# Shaping a nanobody against a TMA16-like protein

The target is a translation machinery-associated protein 16-like sequence from Hydroidolina, possibly a single domain. The nanobody sits on a mostly helical site that mixes charged and hydrophobic side chains.

Target: MPKAEKIKKGKSNKEIHPNSRKASQISKSIHKQEKKQKQKEHLNERQKALREKLFWFKCEIEPVKDKYSLIEVSELILKYINRFEKRIDEIEKLNKLNEELGRHGQAHSAEYSALKLVREKETNLINDGCFEAPDITNRVVVKVLRDWSGELKDLPKIKLKCFKKMSGNSEDNILQ

Starting nanobody: EVQLVESGGGLVQAGGSLRLSCVASGIIISLYPMAWYRQPPGNERDWVATINYDRTYYADSVKGRFTVSRDNAKNTLYLQMNSLEPEDTATYYCWDLYNDIWGQGTLVTVSS

The two are predicted to dock like this:
């Protein structure tokens, strides 16, 4: 049987009336506003994530150290990427204990999934892409970061650099 | 909706101890840096302590006397305050740094 549902029923009747044109214009305006709102939300979340990262580095830099070598930056980036490892280990130990006791379900499953996702994403960035971090190999950036209040408005003042592992040398964690 | 509710404030004599709690809802606190601030009467809000994942940081004025911690199972941030001094008198606030959300505060009064 051919598809009889296409016989001009929705197209012909609605496109003739002025109300269907007005309804189409309203629908387009709504979709445009929804697209703008989603873009604004993604930018806000990106700024929040960057702020959290930069604040972590602010807290970790030493009070009197002028700048960091690439090796020292590599160590700090690794510490940052591993910031959830204690919590991941706690959840894994709890889940293993529950399994041994015959209990069903996973403890803290939403939290655990979120932590593992972040770890995987950041590991991929350092291995295959680039990991954005404050350029503390530059003494001006170290001073700006140290003096930063943590406010979002001042975030653009902190110069970033992309760091990645050198190809073919995964054991040494040497960055460039 | 993210909400932070502080509790545990009150009147305590100098040299005493007090434990503040901040119960969070709408977020999982292990995913975010959290902090304690305080506002002395008639003054600006001052940073007290930060817990940034598994690391903690303290203002010089409270170092050695205050300890920030969290209980991830109860989704609760704590501030243990020991050896309290009259200058510790303030309204204490917890802060979710990532979402920029503050609690309503809990008043601590330290009498001589």
């Amino acid at each position: 049987m051919p598809k009889a549902e296409k016989i001009k029923k929705g197209k012909s009747n609605k496109e003739i009336h002025p109300n269907s044109r007005k309804a189409s214009q309203i629908s387009k305006s709504i979709h445009k506003q929804e697209k703008k709102q989603k873009q604004k939300e993604h930018l806000n979340e990106r700024q929040k994530a960057l702020r959290e990262k930069l604040f972590w580095f602010k807290c970790e830099i030493e009070p009197v150290k002028d700048k960091y070598s690439l090796i020292e930056v590599s160590e700090l980036i690794l510490k940052y990427i591993n910031r959830f490892e204690k919590r991941i280990d706690e959840i894994e130990k709890l889940n293993k204990l529950n399994e041994e006791l015959g209990r069903h379900g996973q403890a803290h499953s939403a939290e655990y999934s979120a932590l593992k996702l972040v770890r995987e994403k950041e590991t991929n960035l350092i291995n295959d892409g680039c990991f954005e971090a404050p350029d503390i190999t530059n003494r001006v950036v170290v001073k700006v970061l140290r003096d930063w209040s943590g406010e979002l408005k001042d975030l653009p003042k902190i110069k970033l650099k992309c760091f990645k592992k050198m190809s073919g040398n995964s054991e040494d964690n040497i960055l460039q | 909706e993210v909400q932070l509710v502080e509790s545990g404030g009150g009147l305590v004599q100098a040299g005493g101890s007090l434990r503040l709690s901040c119960v969070a809802s709408g977020i999982i606190i292990s995913l975010y840096p959290m902090a304690w601030y305080r506002q002395p009467p008639g003054n600006e809000r001052d940073w007290v302590a930060t817990i940034n994942y598994d690391r903690t940081y303290y203002a010089d004025s409270v170092k050695g006397r205050f300890t920030v911690s969290r209980d991830n199972a109860k989704n609760t941030l704590y501030l243990q305050m020991n050896s309290l001094e009259p200058e510790d008198t303030a309204t204490y606030y917890c802060w979710d740094l990532y979402n920029d959300i503050w609690g309503q505060g809990t008043l601590v009064t330290v009498s001589s």

Every structure and binding effect described here is computed, not measured. Numbering runs sequentially along each chain, without an antibody scheme. Each mutant is built on and compared with the incumbent, the best design so far.

## Mutant 1

Problem: Claim: Y53->E is predicted to bind better than the incumbent. Agree or disagree?

Solution: Disagree; predicted binding is far worse. In CDR2, Y53 hydrogen-bonds to target E52 and lies against target W56, R83 and F84. The mutant has no reliable pose. Glutamate probably fails because it removes the ring and brings negative charge near target E52.

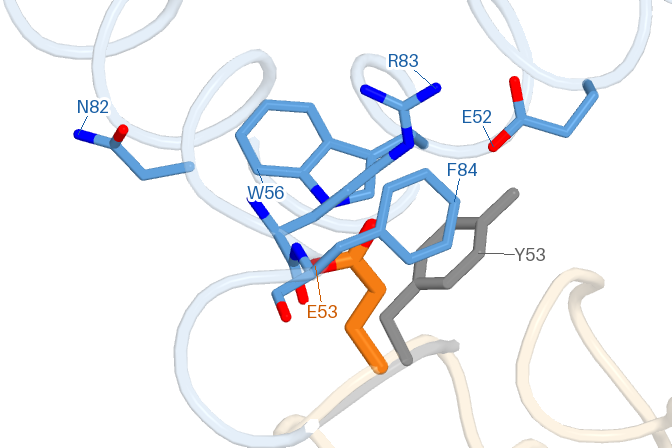
Y53->E laid onto the earlier pose near target E52, W56, R83 and F84, with the old side chain gray, the new one orange and target residues blue. These views use one predicted model apiece and draw its polar contacts as dashes; a bond that most other predictions lack is treated as absent in the text.

## Mutant 2

Problem: Is Y53->V predicted to be deleterious to binding?

Solution: Yes, severely, and again no dependable pose emerges. Valine is uncharged, but short and unable to hydrogen-bond through its side chain. Together, the two replacements suggest that this spot needs tyrosine's reach, ring or hydroxyl.

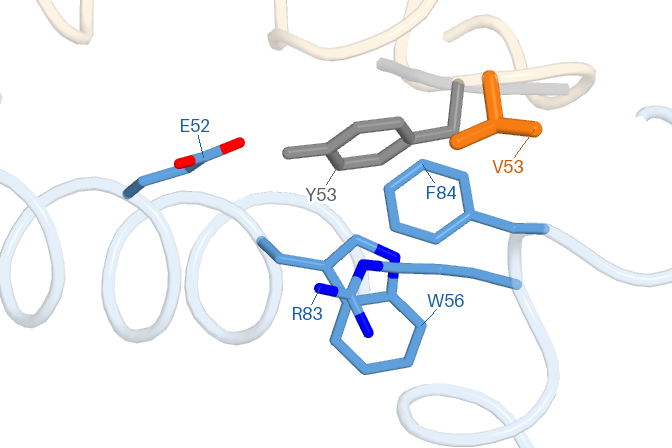
Y53->V with target E52, W56, R83 and F84.

## Mutant 3

Problem: I'm deciding whether to order D54->G. Is it expected to bind better or worse?

Solution: Much worse, by prediction. CDR2's D54 rests against target K86, whereas the glycine mutant cannot be placed with confidence. One lost contact hardly explains so much; glycine may also loosen the loop carrying Y53.

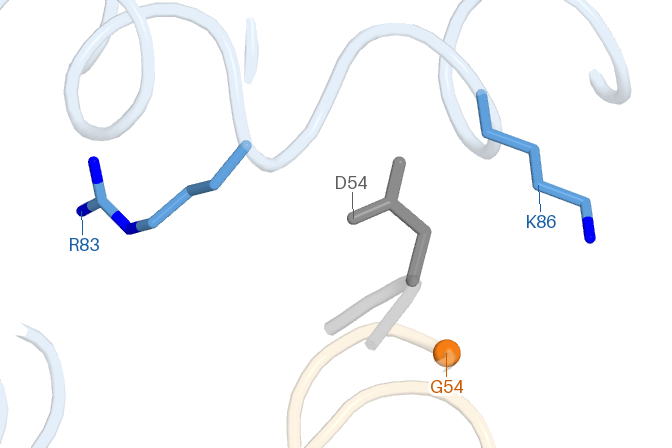
D54->G with target R83 and K86.

## Mutant 4

Problem: Is Y57->W going to bind worse in the model?

Solution: Yes, far worse. Y57 in CDR2 touches target C59 and hydrogen-bonds to target E60. With tryptophan the pose becomes uncertain, perhaps because the double ring is too bulky here.

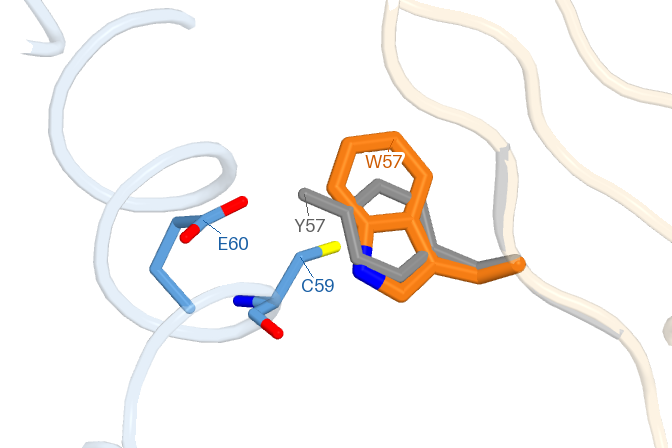
Y57->W laid onto the earlier pose beside target C59 and E60.

## Mutant 5

Problem: Claim: I28->F improves predicted binding. Agree or disagree?

Solution: Agree, it is predicted to bind better. In CDR1, I28 contacts only target E111, while phenylalanine also reaches target A110. The broader side chain plausibly covers more of the helix. This mutant becomes the incumbent.

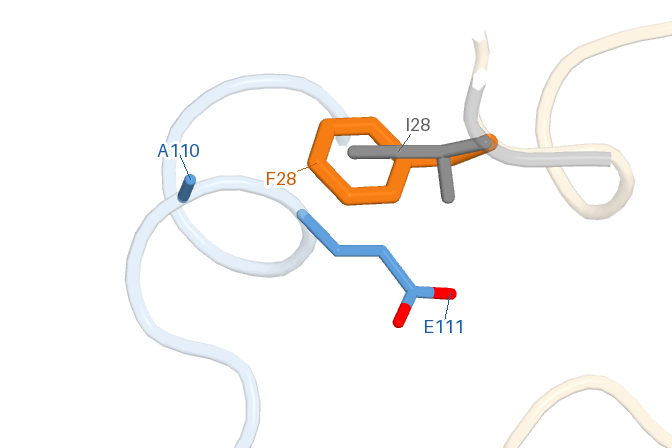
I28->F with target A110 and E111.

## Mutant 6

Problem: Is N52->F deleterious to modelled binding?

Solution: Yes, strongly. CDR2's N52 only grazes target F55, W56 and C59. Phenylalanine presses against all three and target E52, but binder F28 loses target A110, and binder Y53 stops packing against target E52. The ring seems to win its contacts by displacing useful ones.

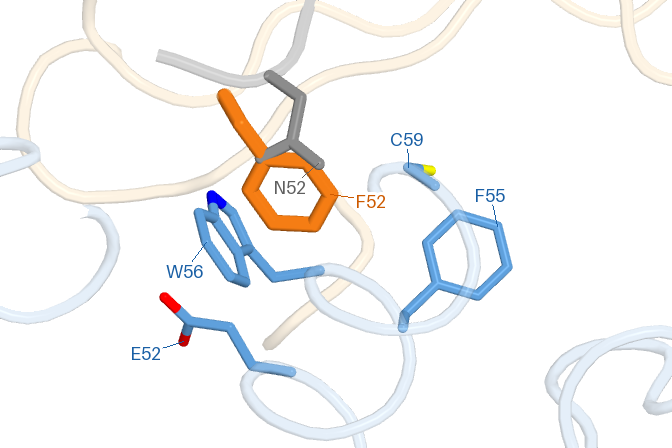
N52->F with target E52, F55, W56 and C59.

## Mutant 7

Problem: I'm considering ordering Y57->F + L97->F. Is predicted binding better or worse?

Solution: Better; predicted binding improves. F57 keeps target C59 but gives up the hydrogen bond to target E60. In CDR3, F97 retains leucine's backbone hydrogen bond to target R51 and contact with target F55, and now also lies against R51.

Elsewhere, binder L31 gains target F84, binder N52 settles against target F55 and C59, and binder R55 no longer sits near the like-charged target K79, although binder W95 loosens from target R51. The fit appears snugger, but neither mutation can be credited alone. Both enter the incumbent.

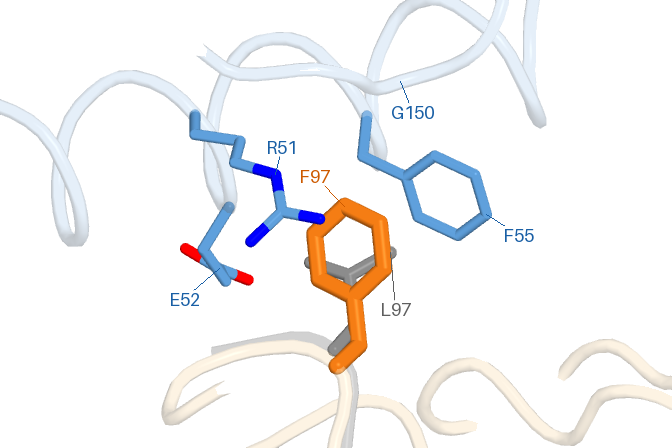
L97->F with target R51, E52, F55 and G150.

## Mutant 8

Problem: Is F57->Y + F97->Y predicted to bind worse?

Solution: Yes, far worse. Both rings keep their partners, and Y57 adds a hydrogen bond to the backbone of target C59. However, binder P33, T50 and N52 all lose target F55, and binder R55 approaches target K79 again. The added hydroxyls may shift the nanobody, though their separate effects are unknown.

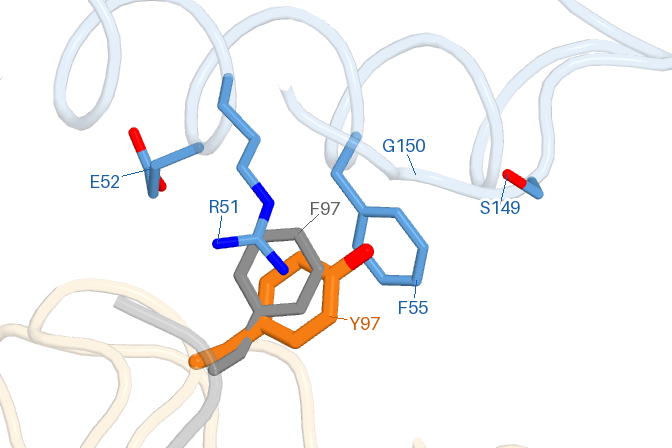
F97->Y with target R51, E52, F55, S149 and G150.

## Mutant 9

Problem: Claim: Y98->F is a better predicted binder than the incumbent. Agree or disagree?

Solution: Disagree; it is predicted to bind worse. CDR3's Y98 hydrogen-bonds to target E45 and lies along target K48, A49 and E52. Phenylalanine keeps only K48, and binder L31 loses target F84. The hydroxyl probably holds the ring in place.

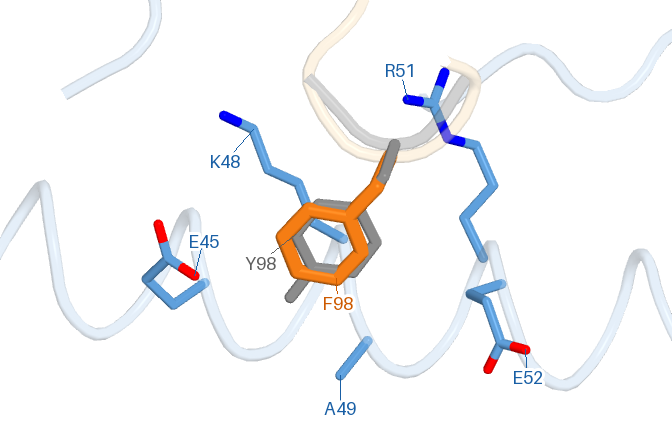
Y98->F with target E45, K48, A49, R51 and E52.

## Mutant 10

Problem: Is L31->F + F57->N expected to harm binding?

Solution: Yes, greatly. In CDR1, L31 contacts target F84 and L115; phenylalanine trades F84 for target A114. N57 only brushes target C59, and binder T50 and N52 lose target F55. Hydrophobic packing seems to suffer in both loops, so the blame cannot be assigned to one mutation.

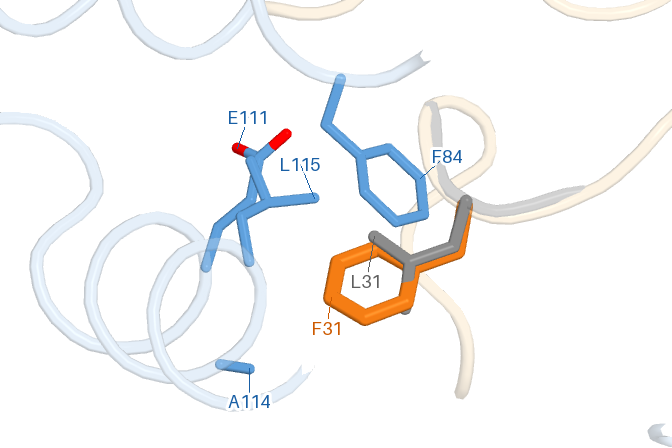
L31->F with target F84, E111, A114 and L115.

## Mutant 11

Problem: Before I order Y98->D, is it predicted to bind better or worse?

Solution: Worse; predicted binding drops sharply. Aspartate loses the hydrogen bond to target E45 and scarcely reaches target K48, A49 and R51. A new backbone hydrogen bond from binder N99 to target K48 does not compensate. A short acid likely suits a spot between target E45 and E52 poorly.

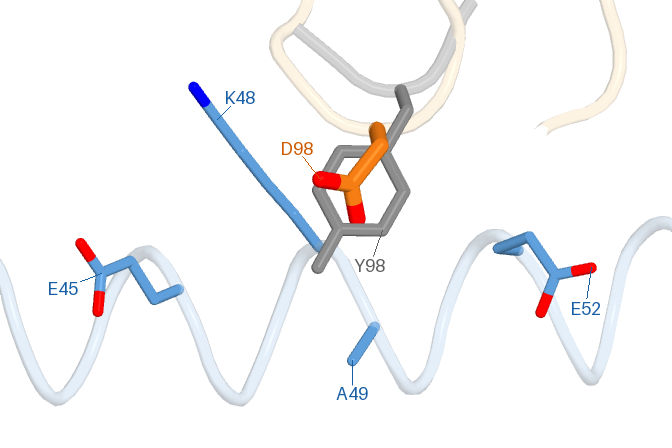
Y98->D with target E45, K48, A49 and E52.

## Mutant 12

Problem: Is R55->K going to lower predicted binding?

Solution: No, it is predicted to bind about equally. Lysine preserves this CDR2 position's salt bridge with target E60 and also packs against that residue. Either long, positive side chain appears adequate. The incumbent keeps R55.

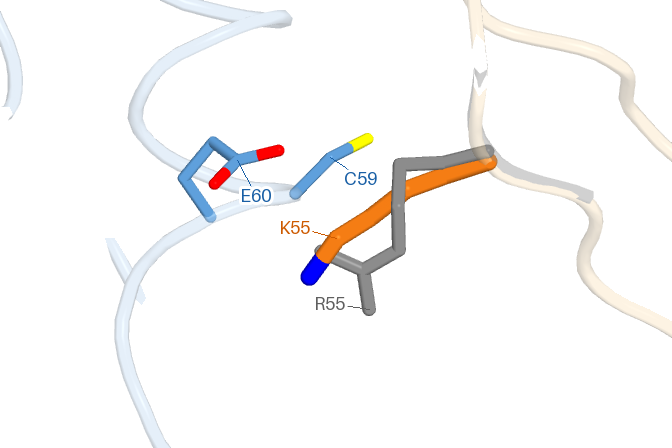
R55->K with target C59 and E60.

## Mutant 13

Problem: Claim: N52->W + Y98->V binds better in the model. Agree or disagree?

Solution: Disagree; modelled binding is far worse, with no trustworthy pose. Tryptophan adds bulk where N52 meets target F55 and C59, while valine removes the ring and the hydroxyl that reaches target E45. Earlier mutants make both changes suspect, but this pair cannot separate them.

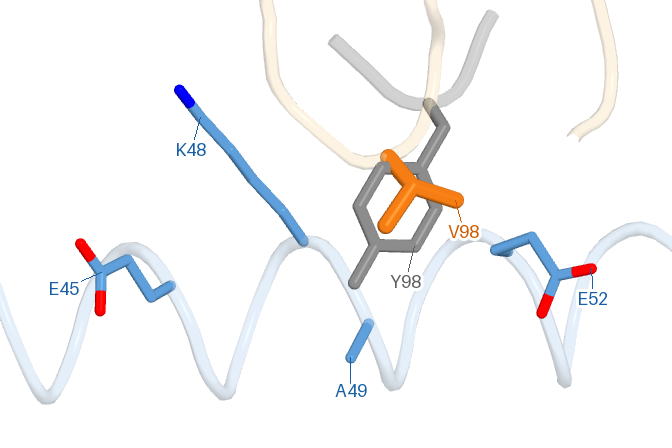
Y98->V with target E45, K48, A49 and E52.

## Mutant 14

Problem: Is P33->W deleterious to predicted binding?

Solution: No, it is about neutral. CDR1's P33 touches target E52 and F55. Tryptophan keeps both, hydrogen-bonds to E52 and reaches target W56 and C59. Meanwhile, binder T50 and N52 lose their hold on this patch, so gains and losses may cancel. The incumbent keeps P33.

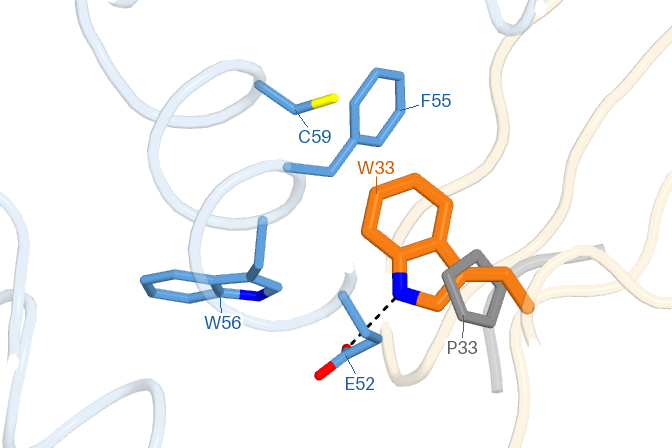
P33->W with target E52, F55, W56 and C59.

## Mutant 15

Problem: I'm weighing an order for P33->K + W95->D. Is binding expected to be better or worse?

Solution: Far worse, by prediction. K33 keeps target F55 and forms a backbone-mediated hydrogen bond with target E52, but no salt bridge. In CDR3, W95 only skims target R51, and D95 makes no lasting contact. Binder D100 gains a salt bridge with R51, yet binder T50 and N52 lose target F55. Either new charge might disturb this hydrophobic patch.

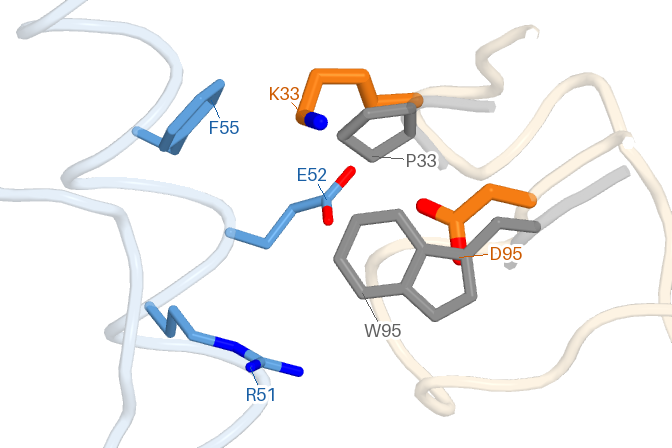
P33->K + W95->D with target R51, E52 and F55.

## Mutant 16

Problem: Is F28->L + L31->F predicted to bind worse?

Solution: Yes, much worse. L28 keeps target E111 but loses target A110. F31 contacts target E111, A114 and L115 but again abandons target F84. Binder P33, T50 and N52 also lose target F55. The two CDR1 side chains do not appear interchangeable, though neither mutation is isolated here.

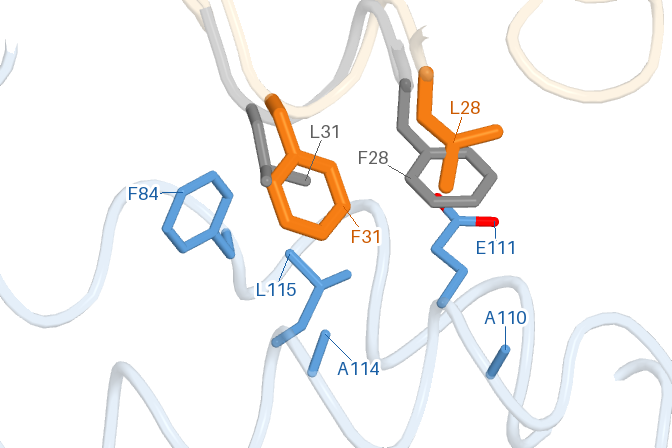
F28->L + L31->F with target F84, A110, E111, A114 and L115.

## What this target wants

The best design carries I28->F + Y57->F + L97->F. It has a confidently modelled interface and is predicted to bind far better than the starting nanobody.

Final nanobody: EVQLVESGGGLVQAGGSLRLSCVASGIFISLYPMAWYRQPPGNERDWVATINYDRTFYADSVKGRFTVSRDNAKNTLYLQMNSLEPEDTATYYCWDFYNDIWGQGTLVTVSS

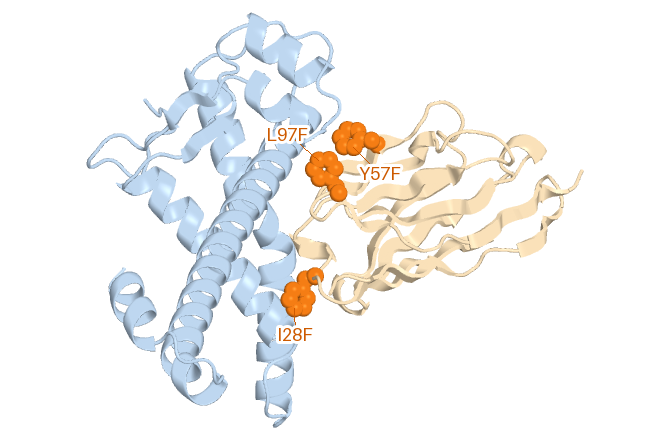
The final complex, with the target pale blue, the binder pale orange and side chains that differ from the start as orange spheres.

The predictions favor tyrosine at binder positions 53 and 98, where ring packing combines with hydrogen bonding: Y53 to target E52 and R83, and Y98 to target E45. They favor phenylalanine at 28, over target A110 and E111, and as a pair at 57 and 97, against target C59, R51 and F55. Position 55 accepts arginine or lysine opposite target E60. Aspartate is best kept at 54, and leucine at 31 beside target F84 and L115, although the latter is only changed in pairs.

The predictions argue against acids at 53 or 98, glycine at 54, tryptophan at 57 and large rings at 52. Many weaker mutants loosen the contacts of binder P33, T50 or N52 with target F55, so extra bulk or hydrogen bonds should be weighed against the packing they displace.